# Substitutions in a nanobody against the putative mRNA interferase YoeB

The target was the bacterial putative mRNA interferase YoeB: MEIVFLPKANDDLDFWKKSGNSIVQKKIHSLLLAISDSPFEGIGKPEPLKYNLTGKWSRRINSEHRIIYAVSEIEQIIKIYSLRGHYN

The starting binder was a nanobody (VHH) of 124 residues: EVQLVESGGRLVRTGGSLRLSCAASGFTSSIKTMGWFRQAPGKEREVVAAIHVASGSTWHADFVKGRFTISRDNAKNTVYLQMNSLKPEDTAVYYCAAALFFFYKLYPLLVAYWGQGTQVTVSS

Structure prediction before any mutation:
């Protein structure tokens, strides 16, 4: 499936690139590969989100940060909403 | 492993044209997007153009639109950057890049393989 980065996710990619944190950057790359291959299973504790985030999924980058994404089966795309933070 | 080898960078005059080539070899079946970045001295590497391997769809940065064209020869796993109406501001090291995802454009963080770079110098 094709991965599309929404506006906040683009800003988060820029943030991580400028941060110089190679551990997080490498983890993000591995998680995006896993999401693209099997969006609902694999590394990073994939978890469906609830309440106001119903329909979205989360994968764990580390204790502080998550990747928030949704899958469109009709469009055959994965939308990345965020790659920073975990409070929403 | 994948290797990317650029060629074609040289000195040209303002208004001139130049074509860069990037040959991909090795385990290339995993590559989904290829493209070009450039880096001028003291500046960050910036995306210039991208091409989707399977669809042939292209994207070009606004600062090169109408002047640069990315293309690909599927039979040779080679990507080209045709550079027309060159300006001194185009002076940079140009890097070939490959990613394992289908992107609208290339993102530096998500590039899996980089070439060695080829110098393009545009004289006034």
């Amino acid at each position: 499936m094709e991965i599309v980065f929404l506006p906040k996710a683009n800003d988060d990619l820029d943030f991580w690139k400028k941060s110089g944190n190679s551990i997080v950057q490498k983890k993000i790359h591995s998680l995006l590969l896993a999401i693209s291959d099997s969006p609902f299973e694999g590394i990073g504790k994939p978890e469906p989100l609830k309440y106001n985030l119903t329909g979205k999924w989360s994968r764990r980058i580390n204790s502080e940060h998550r990747i928030i994404y949704a899958v469109s089966e009709i469009e055959q795309i994965i939308k990345i909403y965020s790659l920073r933070g975990h409070y929403n | 492993e994948v290797q990317l080898v650029e060629s074609g960078g040289r000195l040209v005059r303002t208004g001139g044209s130049l074509r860069l080539s990037c040959a991909a070899s090795g385990f290339t079946s995993s590559i989904k997007t290829m493209g070009w970045f450039r880096q001028a001295p003291g500046k960050e590497r910036e995306v210039v153009a991208a091409i989707h391997v399977a669809s042939g769809s292209t994207w070009h940065a606004d600062f090169v639109k109408g002047r640069f064209t990315i293309s690909r020869d599927n039979a040779k796993n080679t990507v080209y950057l045709q550079m027309n109406s060159l300006k001194p501001e185009d002076t940079a090291v140009y890097y070939c890049a490959a990613a394992l995802f289908f992107f609208y454009k290339l993102y530096p963080l998500l590039v899996a393989y980089w070439g060695q770079g080829t110098q393009v110098t545009v004289s006034s």

The site on YoeB combined strand and helix surfaces. An N-terminal strand ran from Glu2 through Ile3 and Val4 to Phe5, with Ile77 nearby. The helices presented the hydrophobic residues Leu13, Trp16, Ile28, Leu32 and Leu33 among the polar or charged Asn10, Asp14, Lys17, Lys18, Gln25, His29 and Ser36.

All structures were computer models, and all outcomes were predicted from them rather than measured. Each step made a substitution in the incumbent, the best design up to that point, and was judged against it. Residues are numbered sequentially along each chain, without an antibody numbering scheme.

## Step 1: F101Y

Computed binding went down when Phe101, in the binder's CDR3 loop, became tyrosine. The substitution added a hydroxyl to the ring, but neither design could be placed reliably on the target, so no contacts explained the decline. The starting design remained the incumbent.

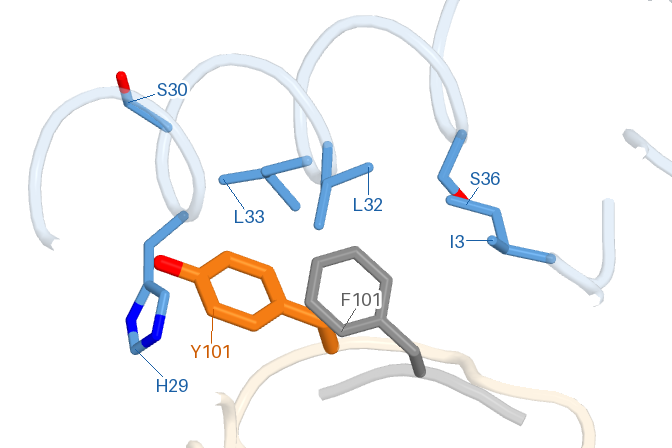
F101Y is shown with the old side chain in gray, the new one in orange, and target residues including Ile3, Leu32 and Leu33 in blue. Each close-up shows one of several predicted models, with close polar atoms joined by dashes; the text counts only contacts that most of the models share.

## Step 2: F101L

With leucine at the same position, the nanobody was predicted to bind more tightly. It now adopted a well-defined pose, with Leu101 against target Ile3, Leu32 and Leu33. This aliphatic patch probably accommodated a compact, branched side chain more easily than either aromatic ring. F101L was carried forward.

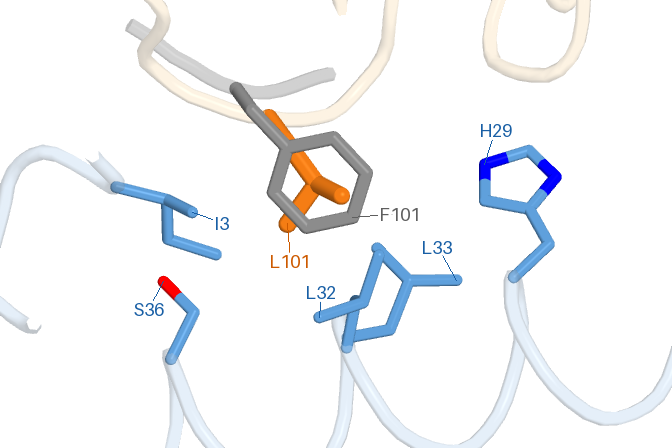
F101L is shown beside target Ile3, His29, Leu32, Leu33 and Ser36.

## Step 3: Y104R

Replacing CDR3 Tyr104 with arginine raised computed binding sharply. The tyrosine had made a backbone hydrogen bond to target Glu2. Arginine lay against Glu2 and Val4, formed a salt bridge with Glu2, and joined its backbone to that of Ile3 by a hydrogen bond. Elsewhere, binder His52 gained a hydrogen bond to Glu2, and binder Leu110 shifted from target His29 to Leu13.

A positive side chain suited the acidic Glu2, but removing the bulky ring may also have let the loop settle along the strand, and this step could not separate those effects. The F101L/Y104R design became the incumbent.

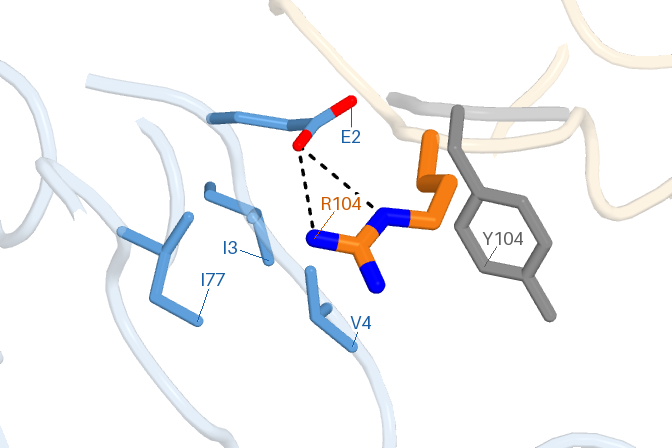
Y104R is shown with target Glu2, Ile3, Val4 and Ile77.

## Step 4: L109D

Aspartate in place of CDR3 Leu109 was expected to give a far weaker binder. Leucine had rested against target Leu13, Lys17 and Gln25, whereas aspartate reached only Lys17 and made no salt bridge with it. Lysine and glutamine have hydrocarbon stems that can support nonpolar packing, which a short, charged side chain presumably could not exploit. Leu109 was retained.

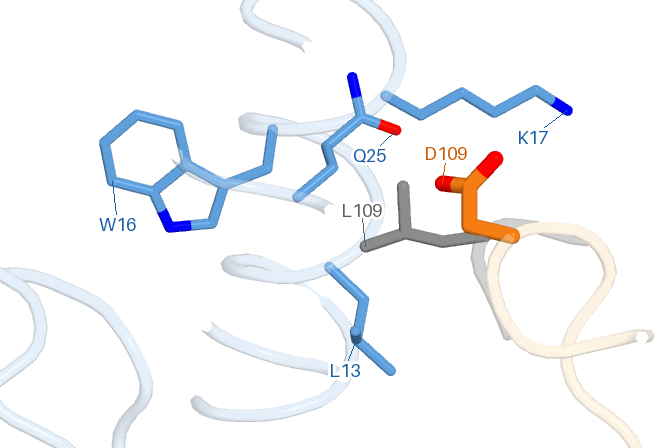
L109D is shown among target Leu13, Trp16, Lys17 and Gln25.

## Step 5: L110Y

Computed binding fell steeply when the neighboring Leu110 became tyrosine. Leucine had contacted target Phe5, Leu13 and Leu32. Tyrosine kept Leu13 and Leu32 and added Ile28 and His29, but lost Phe5, while binder Arg104 lost its backbone pairing with target Ile3. The larger ring may have displaced the loop even as it touched more of the target. The incumbent stood.

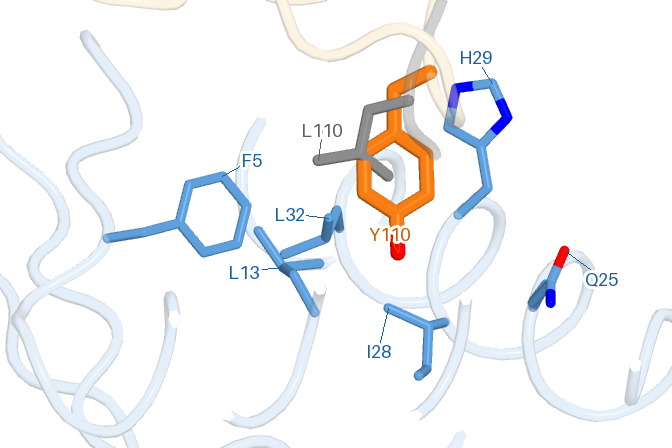
L110Y is shown with target Phe5, Leu13, Gln25, Ile28, His29 and Leu32.

## Step 6: Y107D

The variant with aspartate for CDR3 Tyr107 was predicted to bind much more weakly. Tyrosine had covered target Phe5, Asn10 and Leu13 and hydrogen-bonded to Asn10. Only the Leu13 contact survived with aspartate. A ring with a polar tip appeared well matched to this mixed surface, and aspartate lacked both its reach and its nonpolar area. Tyr107 stayed.

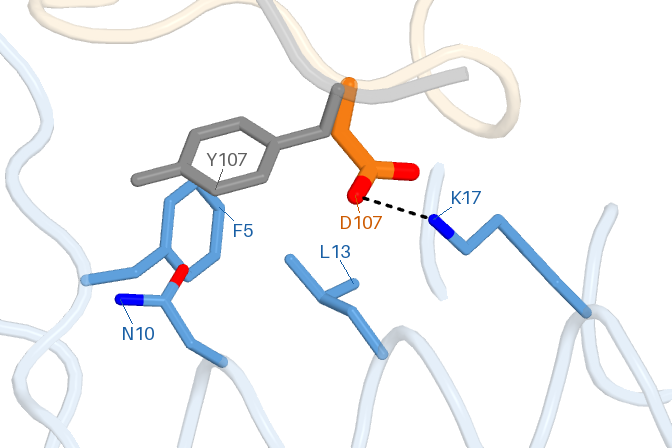
Y107D is shown near target Phe5, Asn10, Leu13 and Lys17.

## Step 7: L109Q

Changing binder Leu109 to glutamine lowered computed binding. Glutamine preserved the contacts with target Leu13 and Lys17 and added a hydrogen bond to Asp14, but lost Gln25. Its greater length and lack of charge may explain why it cost less than aspartate. Even so, the new hydrogen bond apparently did not repay the loss of leucine's hydrophobic surface, and the substitution was dropped.

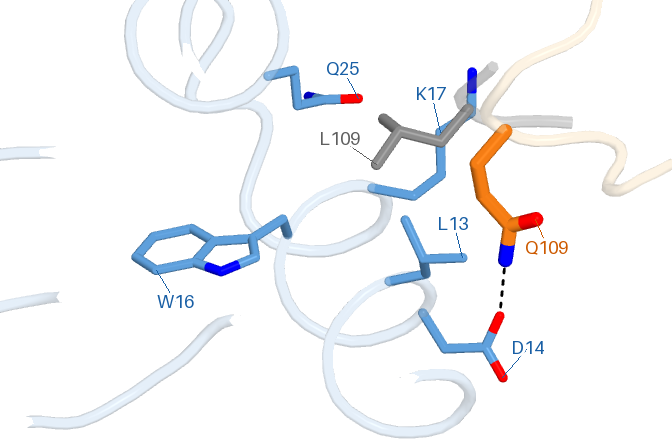
L109Q is shown with target Leu13, Asp14, Trp16, Lys17 and Gln25.

## Step 8: F102H

Histidine in place of CDR3 Phe102 left computed binding about the same. Both residues made a main-chain hydrogen bond to the backbone of target Ile3. Such a bond requires no particular side chain, which probably explained the tolerance. The incumbent kept Phe102.

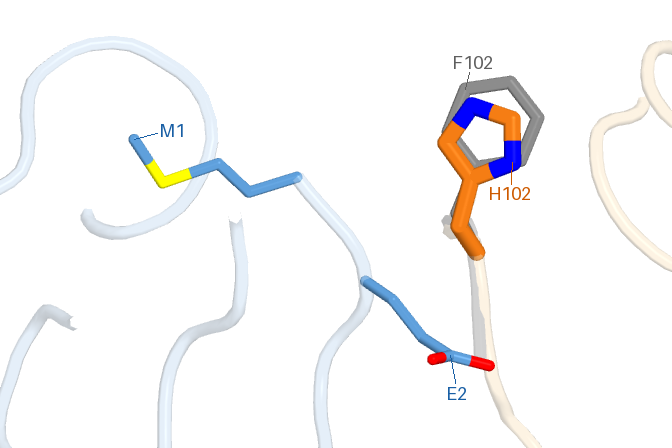
F102H is shown beside target Met1 and Glu2.

## Step 9: L110D

A far weaker binder was expected when Leu110 became aspartate. Leucine had sat against target Phe5, Leu13 and Leu32, but the variant had no dependable placement on YoeB. The likely cause was the cost of stripping water from a carboxylate to bring it into a hydrophobic patch. The substitution was not kept.

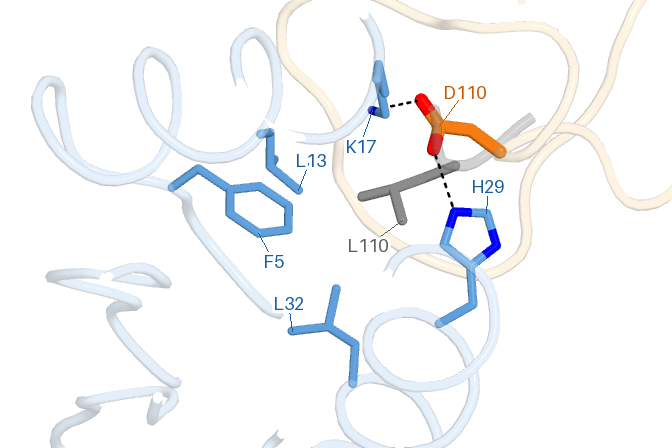
L110D is shown with target Phe5, Leu13, Lys17, His29 and Leu32.

## Step 10: H52Y

In CDR2, replacing His52 with tyrosine sent computed binding far down. Both side chains touched target Glu2 and hydrogen-bonded to it, so the local contacts did not explain the result. Elsewhere, target Ile3 lost its packing with binder Phe103 and its backbone bond to binder Arg104, suggesting that the larger ring disturbed the seating of CDR3. His52 was retained.

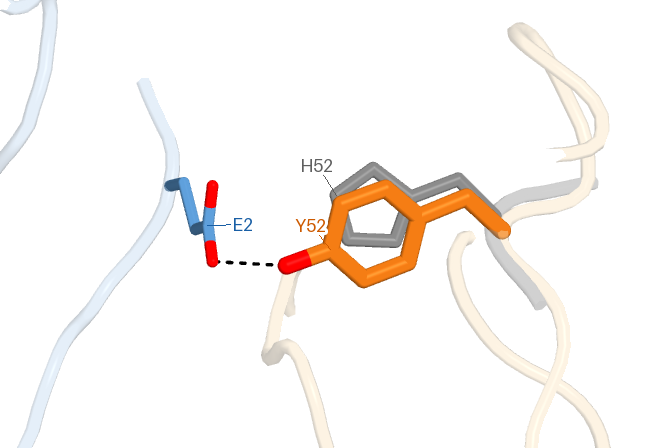
H52Y is shown next to target Glu2.

## Step 11: Y107R

With arginine replacing Tyr107, the nanobody was predicted to bind far more weakly. Arginine kept the hydrogen bond to target Asn10 and the contact with Leu13, and it added a salt bridge to Asp14. However, it no longer packed against Phe5 or Asn10, and binder Leu109 lost contact with target Lys17. The charge pair seemed a poor exchange for the ring's packing, and the incumbent was unchanged.

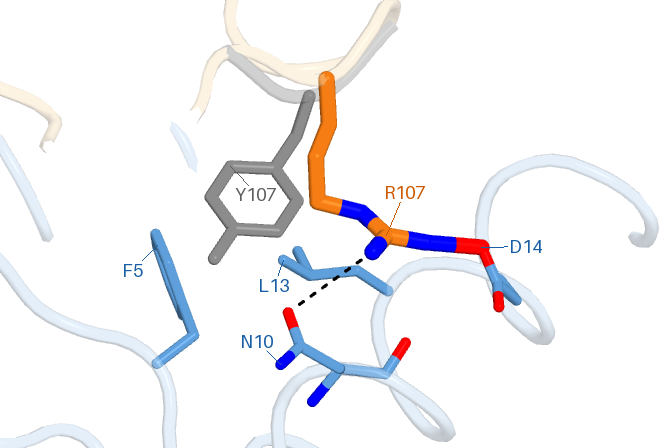
Y107R is shown among target Phe5, Asn10, Leu13 and Asp14.

## Step 12: F103L

Computed binding went up when CDR3 Phe103 became leucine. Phenylalanine had pressed against target Ile3 and Phe5, whereas leucine only grazed Glu2, Ile3 and Phe5. Binder Leu110 moved from target Leu13 to His29, and binder Arg104 lost its backbone bond to Ile3.

These contacts offered no clear reason for the gain, although the smaller side chain may have relieved crowding. F103L joined F101L and Y104R in the incumbent.

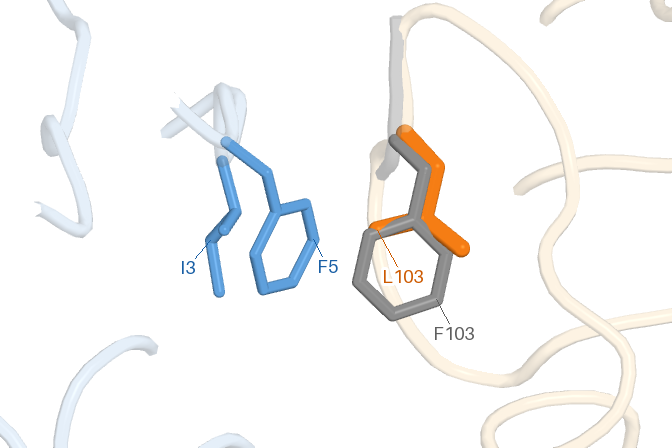
F103L is shown beside target Ile3 and Phe5.

## Step 13: R104P

Proline in place of binder Arg104 made little difference to computed binding. It remained against target Glu2 but could not form the salt bridge, and binder Glu44, in the framework, also lost a salt bridge to target Lys18. Neither charge pair therefore seemed essential in this design, and the gain in step 3 may have owed much to the removal of tyrosine. The incumbent kept Arg104.

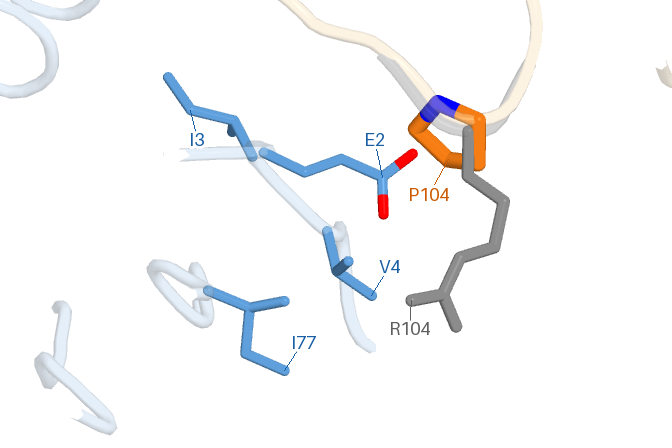
R104P is shown with target Glu2, Ile3, Val4 and Ile77.

## Step 14: L103R

Substituting arginine for binder Leu103 caused a large drop in computed binding. Leucine had only brushed the target strand, yet with arginine the complex could no longer be modeled with confidence. A long, charged side chain was probably hard to accommodate near target Ile3 and Phe5, so light contact did not mean that any residue would serve. Leu103 stayed.

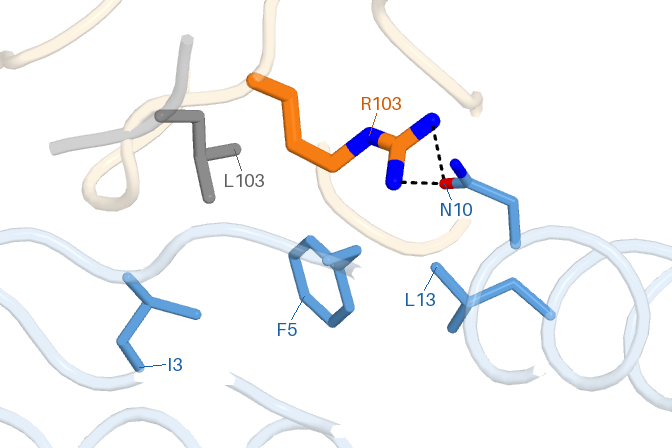
L103R is shown near target Ile3, Phe5, Asn10 and Leu13.

## Step 15: Y107K

The design with lysine for Tyr107 was expected to be a weaker binder. Lysine preserved the packing against target Phe5 and Leu13 and the hydrogen bond to Asn10, and it formed a salt bridge with Asp14. Packing against Asn10 was lost, as was the contact between binder Pro108 and target Lys17.

Keeping Phe5 may have made lysine less costly than arginine or aspartate, although those were tested in an earlier incumbent. Tyr107 was retained.

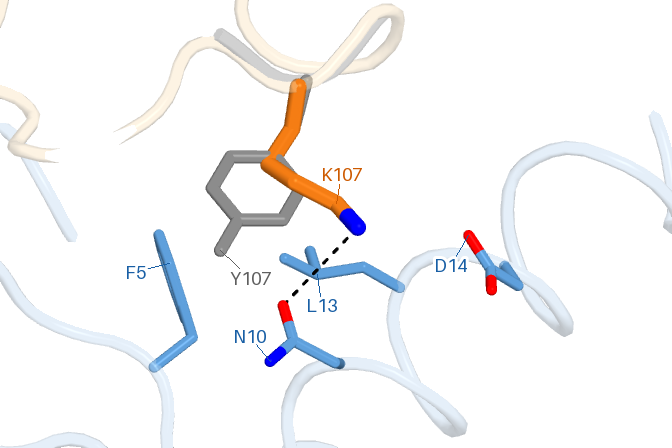
Y107K is shown with target Phe5, Asn10, Leu13 and Asp14.

## Step 16: F102G

Computed binding held roughly steady when binder Phe102 became glycine. The ring's contact with target Glu2 disappeared, along with the hydrogen bond from binder His52 to Glu2 and the packing of binder Leu101 against target Ile3. The backbone bond from position 102 to Ile3 persisted, as it had with histidine, supporting the inference that this position worked through its main chain. The incumbent was not replaced.

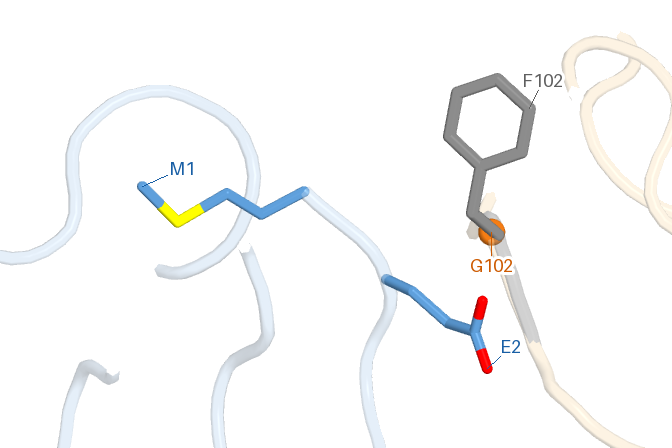
F102G is shown beside target Met1 and Glu2.

## Step 17: L110Y

Tyrosine at binder position 110, now in the presence of Leu103, was again predicted to weaken binding greatly. It kept leucine's contacts with target Phe5, His29 and Leu32 and added Leu13, so loss of Phe5 could not explain both results. Meanwhile, binder Leu101 and Tyr107 lost their packing against target Ile3 and Asn10, respectively. In both backgrounds, the extra bulk appeared to unsettle other parts of the loop. Leu110 remained.

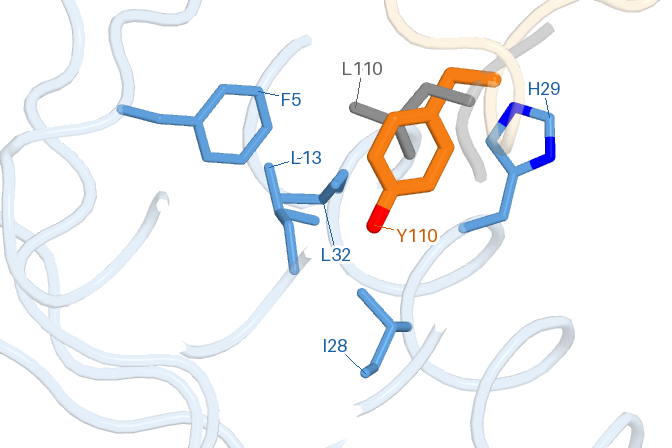
L110Y is shown among target Phe5, Leu13, Ile28, His29 and Leu32.

## Step 18: H52K

With lysine for His52, the nanobody was predicted to bind about as tightly as before. A salt bridge to target Glu2 replaced histidine's hydrogen bond and packing, and binder Phe102 gained contact with target Met1. The two ways of engaging Glu2 seemed roughly equivalent, and the incumbent kept His52.

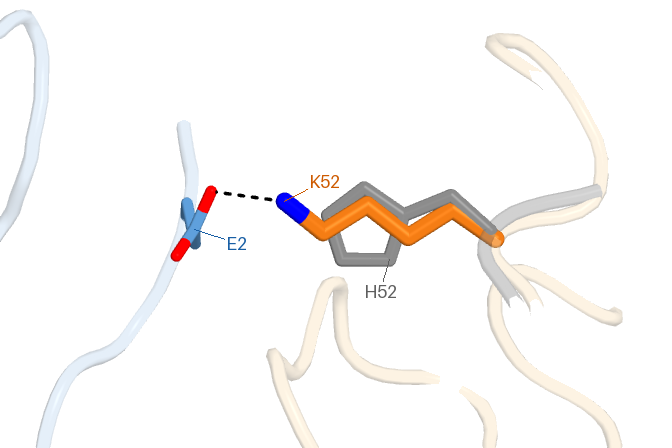
H52K is shown next to target Glu2.

## The resulting design: F101L/F103L/Y104R

The best design overall carried F101L/F103L/Y104R. It had a confidently modeled interface and was predicted to bind far more tightly than the starting nanobody.

Its sequence was: EVQLVESGGRLVRTGGSLRLSCAASGFTSSIKTMGWFRQAPGKEREVVAAIHVASGSTWHADFVKGRFTISRDNAKNTVYLQMNSLKPEDTAVYYCAAALLFLRKLYPLLVAYWGQGTQVTVSS

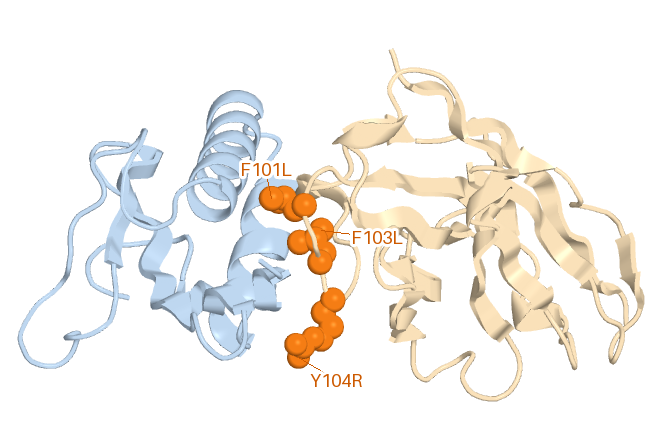
The whole final complex is shown with the target in pale blue, the binder in pale orange, and the side chains changed by F101L/F103L/Y104R as orange spheres.

## What YoeB wants from a binder

The predictions favored a CDR3 that covered the target's hydrophobic surface with side chains of suitable size. Binder Leu101 met target Ile3, Leu32 and Leu33, while binder Leu110 met Phe5, His29 and Leu32. Binder Leu109 lay across target Leu13, Trp16, Lys17, Gln25 and Ile28. At position 107, tyrosine combined packing against target Phe5 and Leu13 with a hydrogen bond to Asn10, and it outranked every charged replacement tried.

Along the target strand, the models favored a backbone hydrogen bond from binder position 102 to Ile3, with little preference among the side chains tested, and a lightly touching leucine at 103. Near target Glu2, they accepted arginine or proline at binder position 104 and histidine or lysine at 52.

The predictions disfavored aromatic rings at binder positions 101, 103 and 110, and tyrosine at 52 and 104. They also disfavored the charged or polar replacements tried at 103, 107, 109 and 110. Where such a residue gained a hydrogen bond or salt bridge at the expense of well-fitted packing, computed binding still went down.